How does an antibody grip a surface that mixes acidic and polar side chains, exposed backbone and hydrophobic patches? Polar groups need partners to replace the water they lose, while nonpolar ones need a close fit. This site on slr1565, an uncharacterized Synechocystis protein, poses both problems.

Target: MLQLTPSAAQEIKRLQHSRQLTRHHFRLAVRPGGCAGWLYHLDFVPEITADDLEYESGGVTVLVDSQSAGYLHNLKLDYAEDLMGGGFRFTNPNAAQVCSCSLSFAPNLEKNL

Starting antibody Fv: VH: EVQLVQSGAEVKKPGASVKVSCKASGYTFTDYEIHWVRQAPGQGLEWIGGIDPEDGSKVYRRKFQGRVTMTADTSTSTVYMELSSLRSEDTAVYYCARLDESYSYDVWGQGTLVTVSS VL: DVQVTQSPSSLSASVGDRVTITCRSSQSLIDINGKNLLSWYLHKPGKAPQLLIYEASNRFSGVPDRFSGSGSGTDFTLTISSLQPEDFATYYCMQTWSGGATFGQGTKVEIK

In silico complex, binder last:
């Protein structure tokens, strides 16, 4: 199951409120890009589409589209504040490689060729 | 040894709610998601949603969003599915199933018949 | 959303026949680890569904060798090499790529 830590859920709610987006929906997606080939994309969107699946974790609804879902199974999203400021942290059991920036990953798409 | 045992058949009127239980045994309850699947008479299998007992995280099929609530009680190793605002179309056999590491349902409950009639 | 479509919706066969059921997905079901998130189930009236095949091609524990799964990406096949009396049932493919599940409409295998 896609899961938010309590700190990630709290930060999402804080961002949503501070940006006056309380009627928007939090979306987690995977897009081509970044140094490892796939990039996590966090956004607040005005509409839920027919292609979205809704997860509930930590009191937050998380939208995931069908093109992203297979890369995000059992993803754990955390938020941590450290000496370099705050940031979301991704623990993805599905990632074969993670870029040093921690915002991109490489899926293992190679099959018996 | 791994088992999912569901509560007994229910007869409900339209507009009521039903709560079906699914008690797990023979494995570490918090290690596996429990999902719910139903079959209406003459129809195929239909996924309703799932819950992770570890922290209560959930996913619902959009069709059931707003009418379904899933909860887990780790002290009794039991998952509950509550479906509200019942209609005759909700008459079905409801199954709980364990999602394994291969994202397949390897263990199923025996099914619970819910009949909605006036 | 991810759709899966089975063919045929029903068939009649005799004991000993080779049976082939197909499942087609509206998108690739290959996960980040190269696994196909497609499984096959057997369902008899009055009984719970039973897992036959996981990850498109792996037989579940206790499933007889006459059951085999093949395919990858969008096109998948369940084959019963020699149909037995206990194999008359409805068969479903199911995808879990989407984070939820989608079942095919089912294929009823009936005695001829």
């Amino acid at each position: 199951m896609l899961q938010l830590t309590p700190s990630a859920a709290q930060e999402i709610k804080r961002l949503q409120h501070s940006r006056q987006l309380t009627r928007h929906h939090f979306r987690l997606a995977v897009r081509p890009g970044g140094c490892a080939g796939w990039l996590y994309h966090l956004d607040f969107v005005p509409e839920i589409t027919a292609d979205d699946l809704e997860y509930e974790s930590g009191g937050v609804t998380v939208l995931v589209d069908s093109q992203s879902a297979g890369y995000l199974h059992n993803l754990k999203l955390d938020y941590a504040e450290d000496l370099m400021g705050g940031g979301f942290r991704f623990t993805n059991p599905n990632a074969a490689q993670v870029c040093s920036c921690s915002l991109s990953f490489a899926p293992n798409l190679e099959k018996n060729l | 040894e791994v088992q999912l045992v569901q509560s007994g058949a229910e007869v409900k009127k339209p507009g009521a709610s039903v709560k079906v239980s699914c008690k797990a045994s023979g494995y570490t309850f918090t290690d596996y998601e429990i999902h719910w699947v139903r079959q209406a008479p003459g129809q195929g299998l239909e996924w309703i949603g799932g819950i992770d007992p570890e922290d209560g995280s959930k996913v619902y099929r959009r069709k059931f969003q707003g009418r379904v609530t899933m909860t887990a009680d780790t002290s009794t190793s039991t998952v509950y599915m509550e479906l509200s605002s019942l209609r005759s179309e909700d008459t079905a056999v409801y199954y709980c199933a364990r999602l394994d590491e291969s994202y397949s349902y390897d263990v199923w409950g025996q099914g619970t018949l819910v009949t909605v009639s006036s | 959303d991810v759709q899966v479509t089975q063919s045929p919706s029903s068939l009649s066969a005799s004991v000993g026949d080779r049976v082939t059921i197909t499942c087609r997905s509206s998108q690739s079901l290959i996960d980040i680890n190269g696994k196909n998130l497609l499984s096959w189930y057997l369902h008899k009236p009055g009984k719970a569904p039973q897992l036959l095949i996981y990850e498109a091609s792996n037989r579940f524990s206790g499933v007889p060798d006459r059951f085999s799964g093949s395919g990858s990406g969008t096109d998948f096949t369940l084959t019963i090499s020699s149909l037995q009396p206990e194999d008359f049932a409805t068969y479903y493919c199911m995808q879990t790529w989407s984070g939820g599940a989608t079942f095919g409409q089912g294929t009823k295998v009936e005695i001829k």

All structures and outcomes here are computed rather than measured, with each effect inferred by comparing predicted interfaces. Numbering runs sequentially along each chain. Each step modifies the working design, initially this Fv, and substitutions carry forward only where stated.

## Step 1: CDR-L1

Q: Does light-chain G34W compromise predicted binding?

A: Yes, it does. Glycine only grazes target K111, whereas tryptophan lies along the target's C-terminal tail and hydrogen-bonds to its backbone. However, light-chain I32 leaves target Y71, so the new contacts may displace a more useful one.

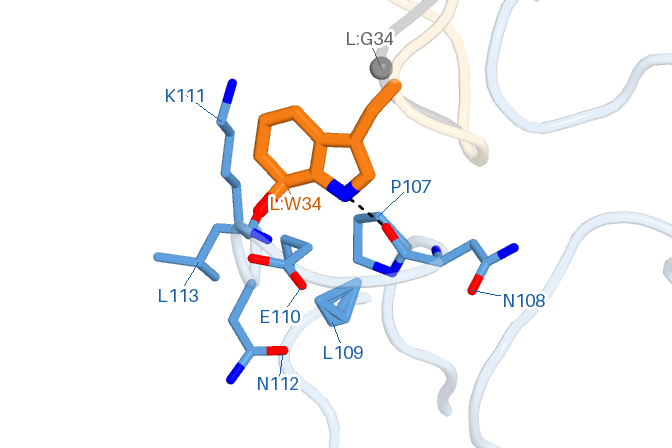
Light-chain G34W beside target P107 through L113, with the old side chain gray, the new one orange and target residues blue. Here and below, any dashes link polar atoms that lie close in one sampled model; a bond that most other predictions lack is treated as absent in the text.

## Step 2: Both CDR3 loops

Q: With heavy-chain Y103F and light-chain T96Y/S98W/G99Y, does the antibody hold on as well?

A: Yes, about as well in the prediction. The light-chain aromatics add packing against target H73, Q67, D52 and L53. Losses may offset this: heavy-chain F103 lacks the hydroxyl to bond with target N74, and light-chain I32 leaves target Y71 and F105.

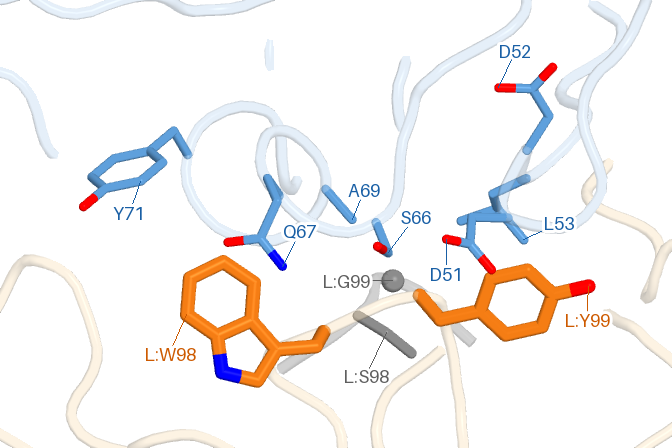
Light-chain S98W/G99Y near target D52, L53 and Q67, with the old binder laid onto the new pose.

## Step 3: CDR-H2 and CDR-L1

Q: Does heavy-chain K58M/V59Y with light-chain I30N/K35D gain or lose affinity?

A: It loses a great deal of predicted affinity. Heavy-chain V59 had nestled against target M1, L53 and Y55, where tyrosine may be too large, but the variant yields no reliable pose to confirm this.

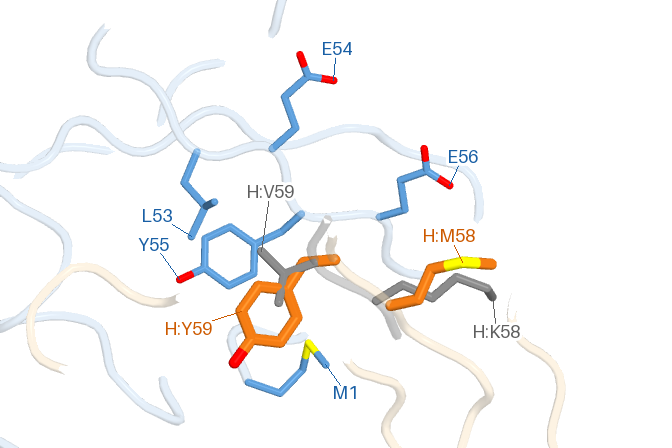
Heavy-chain K58M/V59Y with target M1 and L53 through E56.

## Step 4: CDR-H3

Q: How is binding affected by heavy-chain Y103R?

A: Positively, by prediction, and the substitution joins the working design. Arginine rests against target H73 as tyrosine did, but drops the hydrogen bond to target N74. Its flexibility or charge may suit the site, though the contacts alone do not explain the gain.

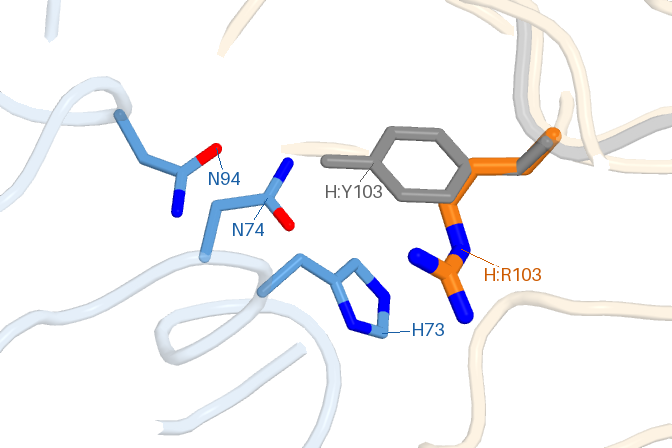
Heavy-chain Y103R near target H73, N74 and N94.

## Step 5: CDR-H2

Q: Does heavy-chain G56R compromise predicted binding?

A: Probably, yes. Glycine brushes target E56, yet arginine finds no lasting partner. Opposite charges nearby do not guarantee a salt bridge, and the loop may prefer glycine's flexibility.

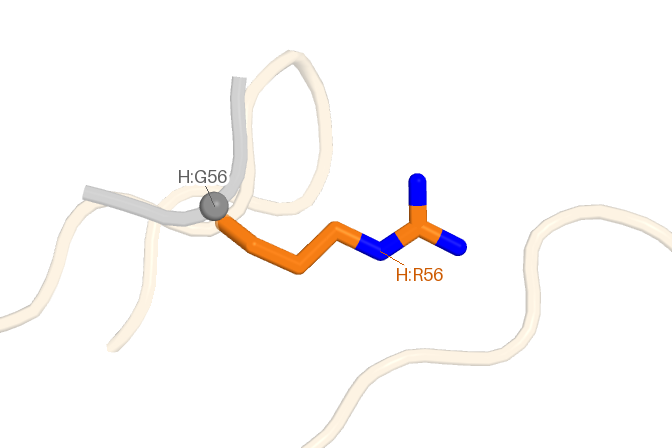
Heavy-chain G56R, with no target residue close enough to draw.

## Step 6: CDR-H2 and CDR-L1

Q: Does heavy-chain S57D with light-chain I32L preserve the grip?

A: Yes, the modelled grip is about the same. Aspartate keeps serine's hydrogen bond to target S57. Leucine adds packing with target F105 and a backbone bond to target N108, perhaps offset by lost heavy-chain contacts with target L53 and Q3.

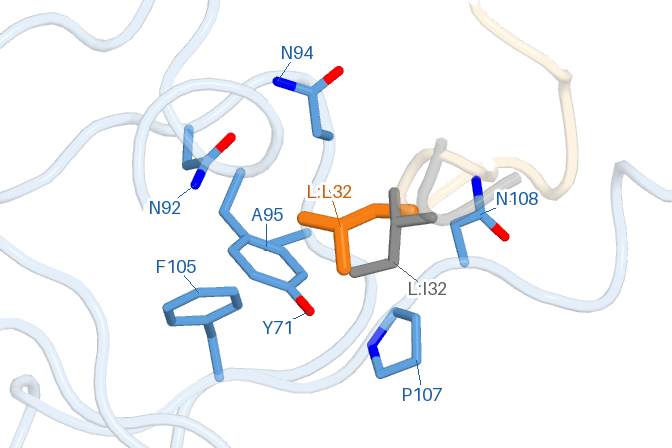
Light-chain I32L among target Y71, N94, F105, P107 and N108.

## Step 7: CDR-H2

Q: Does heavy-chain G50M/E54H gain or lose affinity?

A: Predicted affinity falls sharply. Methionine presses against target M1, which glycine scarcely reached, while histidine loses glutamate's hydrogen bond to target Q3. Crowding, the missing bond or both could be responsible.

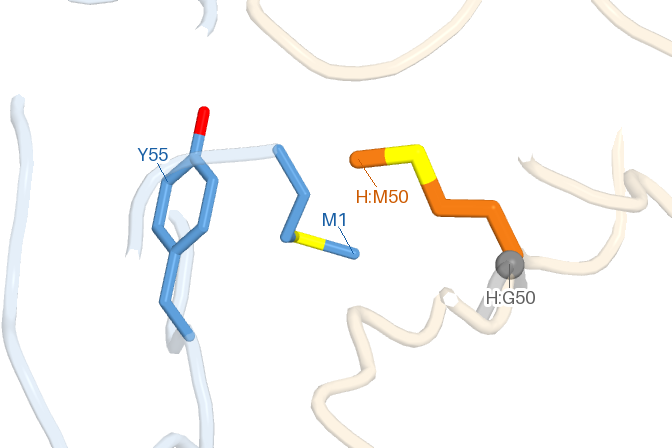
Heavy-chain G50M beside target M1 and Y55.

## Step 8: CDR-L3

Q: How does light-chain W97I/G99S affect binding?

A: Very negatively, in the prediction. Isoleucine keeps the backbone hydrogen bonds but loses tryptophan's packing across target Q67, A69, G70 and Y71. Serine adds bonds to target Y55 and H73, which apparently cannot replace a broad ring lying on the helix.

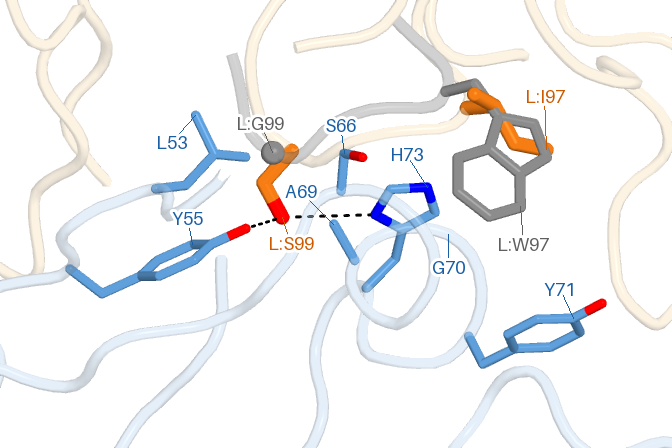
Light-chain W97I/G99S near target Y55, G70, Y71 and H73.

## Step 9: Loops of both chains

Q: Does heavy-chain S57D/R103Y with light-chain I32F/W97V compromise predicted binding?

A: Yes, severely. No dependable pose emerges, so the new contacts are unknown. Reversing step 4 and removing the tryptophan from the target helix are both plausible causes.

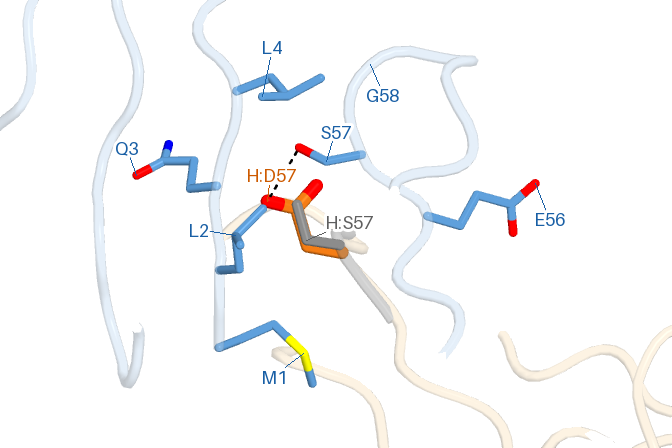
Heavy-chain S57D with target M1, Q3 and S57.

## Step 10: CDR-H2 and CDR-L1

Q: With heavy-chain D55N and light-chain I32L, does the antibody still hold on as well?

A: Yes, and it is predicted to hold better, so both carry forward. Asparagine keeps the bond to target Q3 while shedding a negative charge. Leucine stays against target Y71 and N94 and trades target P107 for F105. Either change could supply the gain.

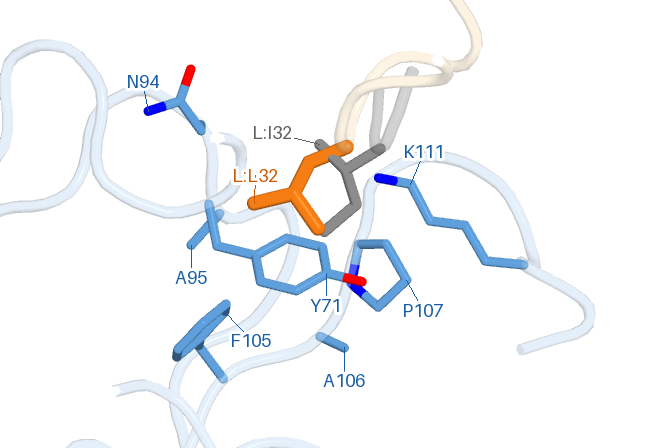
Light-chain I32L among target Y71, N94, F105 and P107.

## Step 11: CDR-H2

Q: Does heavy-chain S57D alone gain or lose affinity?

A: Neither; predicted affinity is essentially unchanged. Aspartate still bonds to target S57, and its packing moves there from target M1. Heavy-chain Y60 and R62 gain contacts as heavy-chain N55 releases target Q3, suggesting an even trade.

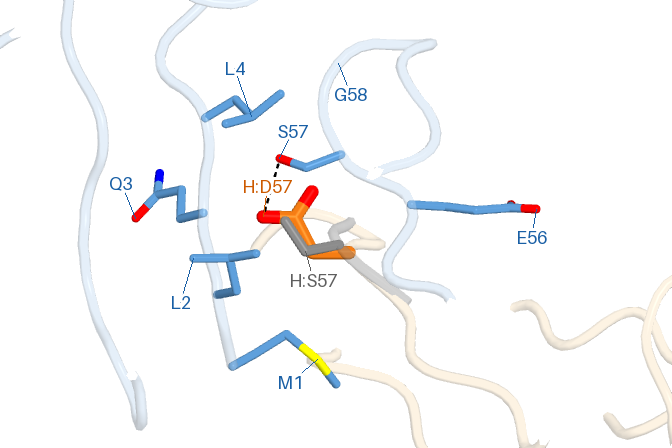
Heavy-chain S57D near target M1, Q3 and S57.

## Step 12: CDR-H2

Q: How is predicted binding affected by heavy-chain G56I/S57D?

A: It isn't, really. Isoleucine, like glycine, only skims target E56, and aspartate preserves the bond to target S57. Glycine therefore seems dispensable, so lost flexibility alone is unlikely to explain step 5.

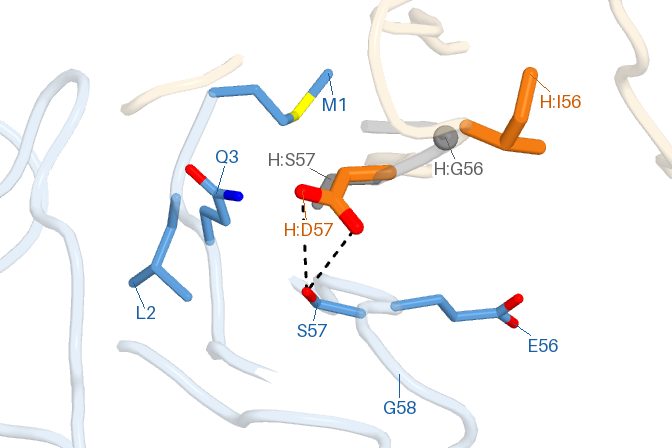
Heavy-chain G56I/S57D near target Q3, E56 and S57.

## Step 13: CDR-H2, CDR-L2 and CDR-L3

Q: Does heavy-chain S57D with light-chain F60A/T96S/A101G compromise binding?

A: No, it is a slight predicted improvement, and all four enter the working design. Aspartate keeps the bond to target S57, and light-chain S96 keeps its backbone bond to target H73. Light-chain positions 60 and 101 have no stable target contact before or after. The benefit may be indirect, since heavy-chain R103 now hydrogen-bonds to target H73, and light-chain W97 to the backbone of target Q67.

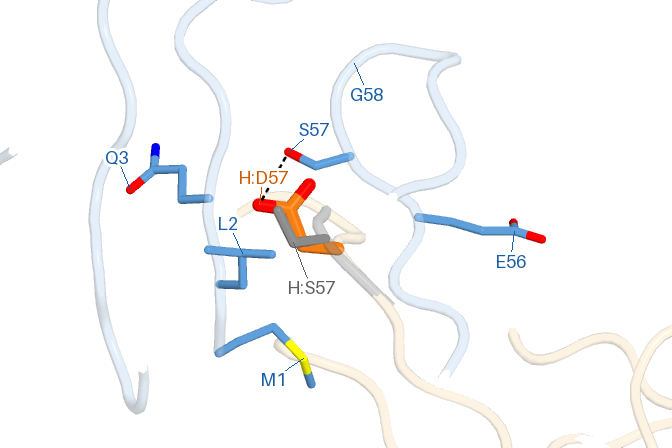
Heavy-chain S57D beside target E56, S57 and G58.

## Step 14: CDR-H2 and CDR-L1

Q: Does heavy-chain N55D with light-chain L32G hold on as well as before?

A: No, it is predicted to hold less well. Heavy-chain position 55 hardly reaches target Q3 either way. Glycine gives up leucine's packing against target Y71, N94, F105 and P107, and its backbone bond to target N108, making it the likelier cause.

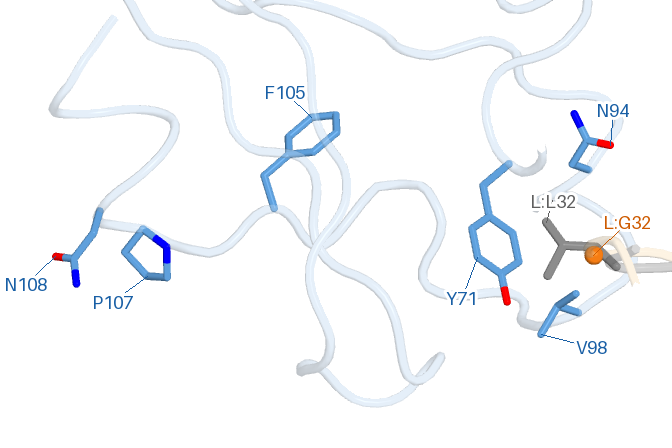
Light-chain L32G among target Y71, N94, F105 and P107.

## Step 15: CDR-H2 and CDR-L3

Q: Does heavy-chain K58L with light-chain S98I gain or lose affinity?

A: Neither; computed affinity stays about level. Leucine adds packing against target E56 and keeps lysine's backbone bond to it, an interaction that many side chains permit. Isoleucine touches target S66 just as serine did.

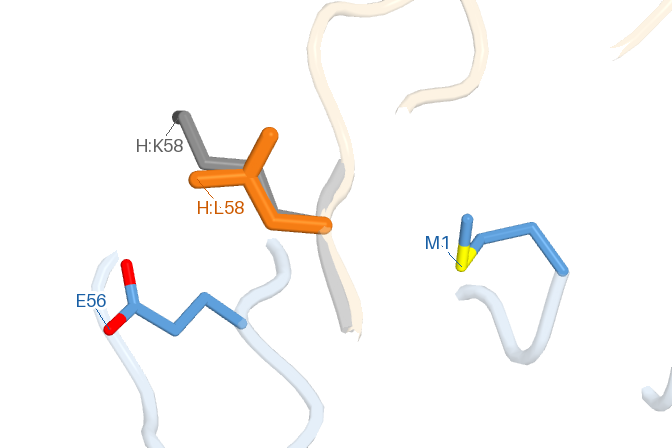
Heavy-chain K58L near target M1 and E56.

## Step 16: CDR-H2, CDR-L1 and CDR-L3

Q: How does heavy-chain K58Y with light-chain N33D/K35S/W97N affect binding?

A: Negatively, as modelled. Tyrosine keeps the backbone bond to target E56, and light-chain position 35 remains out of contact. Aspartate loses a bond to target N108, and light-chain N97 retains its own backbone bonds but no longer covers target G70 and Y71. The echo of step 8 points to the missing ring without isolating it.

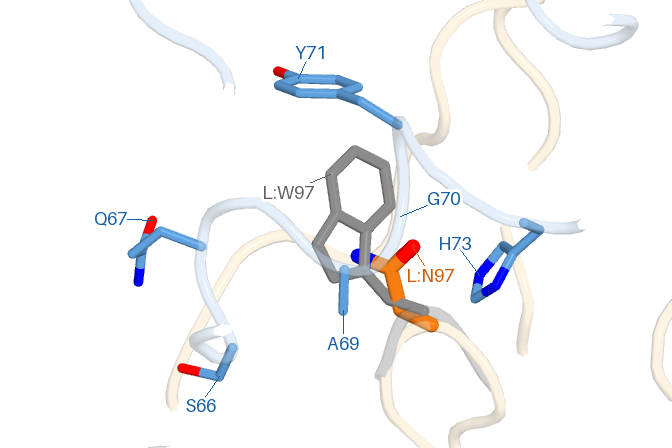
Light-chain W97N beside target S66, Q67, G70 and Y71.

## Step 17: CDR-H3 and CDR-L1

Q: Does heavy-chain D100T with light-chain N33S compromise predicted binding?

A: No, it roughly matches the working design. Heavy-chain position 100 has no persistent target contact in either form. Serine loses asparagine's hydrogen bond to target N108, suggesting that this bond contributes little.

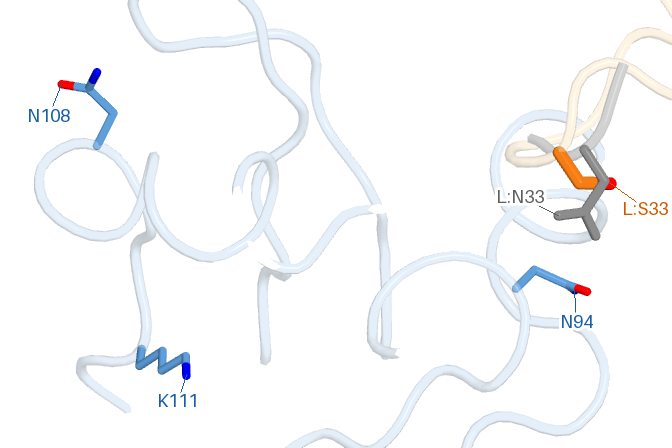
Light-chain N33S near target N94, N108 and K111.

## Step 18: CDR-L1

Q: Does the light-chain L32I/N33S variant keep its hold?

A: Yes, about equally well in the prediction. Both bonds to target N108 disappear, but isoleucine keeps target Y71 and N94 while exchanging target F105 and P107 for A95 and V98. This patch seems to accept either branched side chain.

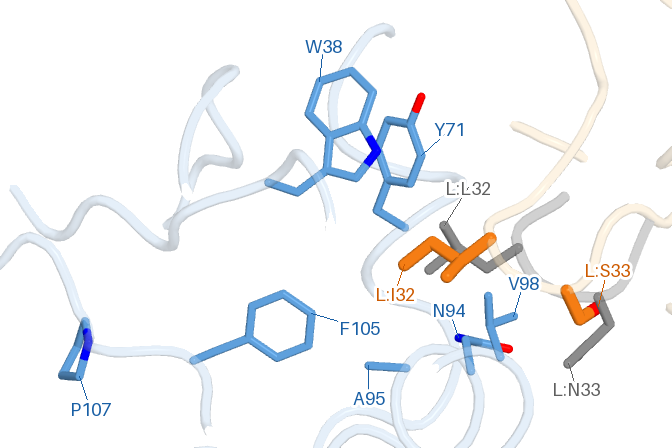
Light-chain L32I/N33S among target Y71, N94, A95, V98 and F105.

## Step 19: CDR-H3 and CDR-L1

Q: Does heavy-chain D100T/Y105F with light-chain N33S/L37A gain or lose affinity?

A: Neither; predicted affinity barely moves. The heavy-chain positions stay out of steady contact, serine bonds to target N108 through its own backbone, and alanine gives up only a glancing touch on target H73.

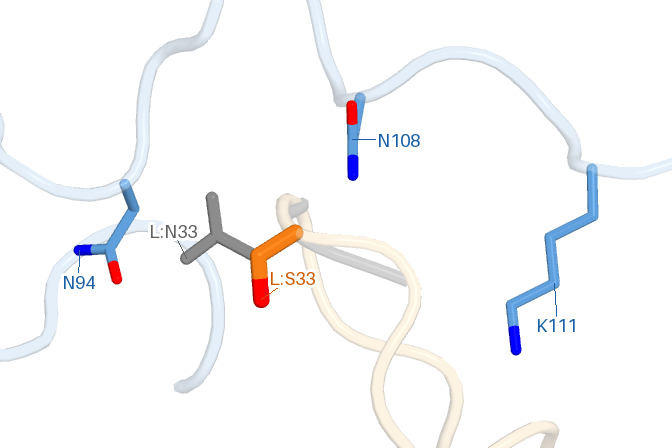
Light-chain N33S beside target N94, N108 and K111.

## What the target wants

The best design overall comes from step 13 and is predicted to bind far better than the start. It carries heavy-chain D55N/S57D/Y103R and light-chain I32L/F60A/T96S/A101G.

Final design: VH: EVQLVQSGAEVKKPGASVKVSCKASGYTFTDYEIHWVRQAPGQGLEWIGGIDPENGDKVYRRKFQGRVTMTADTSTSTVYMELSSLRSEDTAVYYCARLDESRSYDVWGQGTLVTVSS VL: DVQVTQSPSSLSASVGDRVTITCRSSQSLIDLNGKNLLSWYLHKPGKAPQLLIYEASNRASGVPDRFSGSGSGTDFTLTISSLQPEDFATYYCMQSWSGGGTFGQGTKVEIK

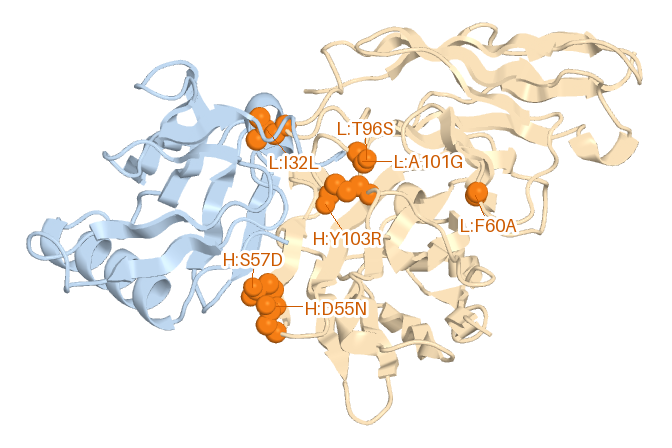
The final complex, with the target pale blue, the binder pale orange and side chains that differ from the start as orange spheres.

The predictions favor a broad aromatic ring, light-chain W97, across target G70 and Y71. Every variant lacking it fares worse, although each carries other substitutions. They also favor leucine or isoleucine at light-chain position 32, against target Y71 and N94. Arginine at heavy-chain position 103, beside target H73, gives the only gain traced to a single substitution.

Along the target strand, heavy-chain K58 and Y60 pair backbone to backbone with target E56 and E54, while heavy-chain E33 and V59 hold target M1. Heavy-chain position 57 accepts a small hydrogen-bonding residue, either serine or aspartate.

The predictions argue against tryptophan at light-chain position 34 and, less certainly, against glycine at light-chain position 32, arginine at heavy-chain position 56 and added bulk at heavy-chain positions 50 and 59. They favor preserving the close fit on the target's helix and strand over collecting contacts at the edge.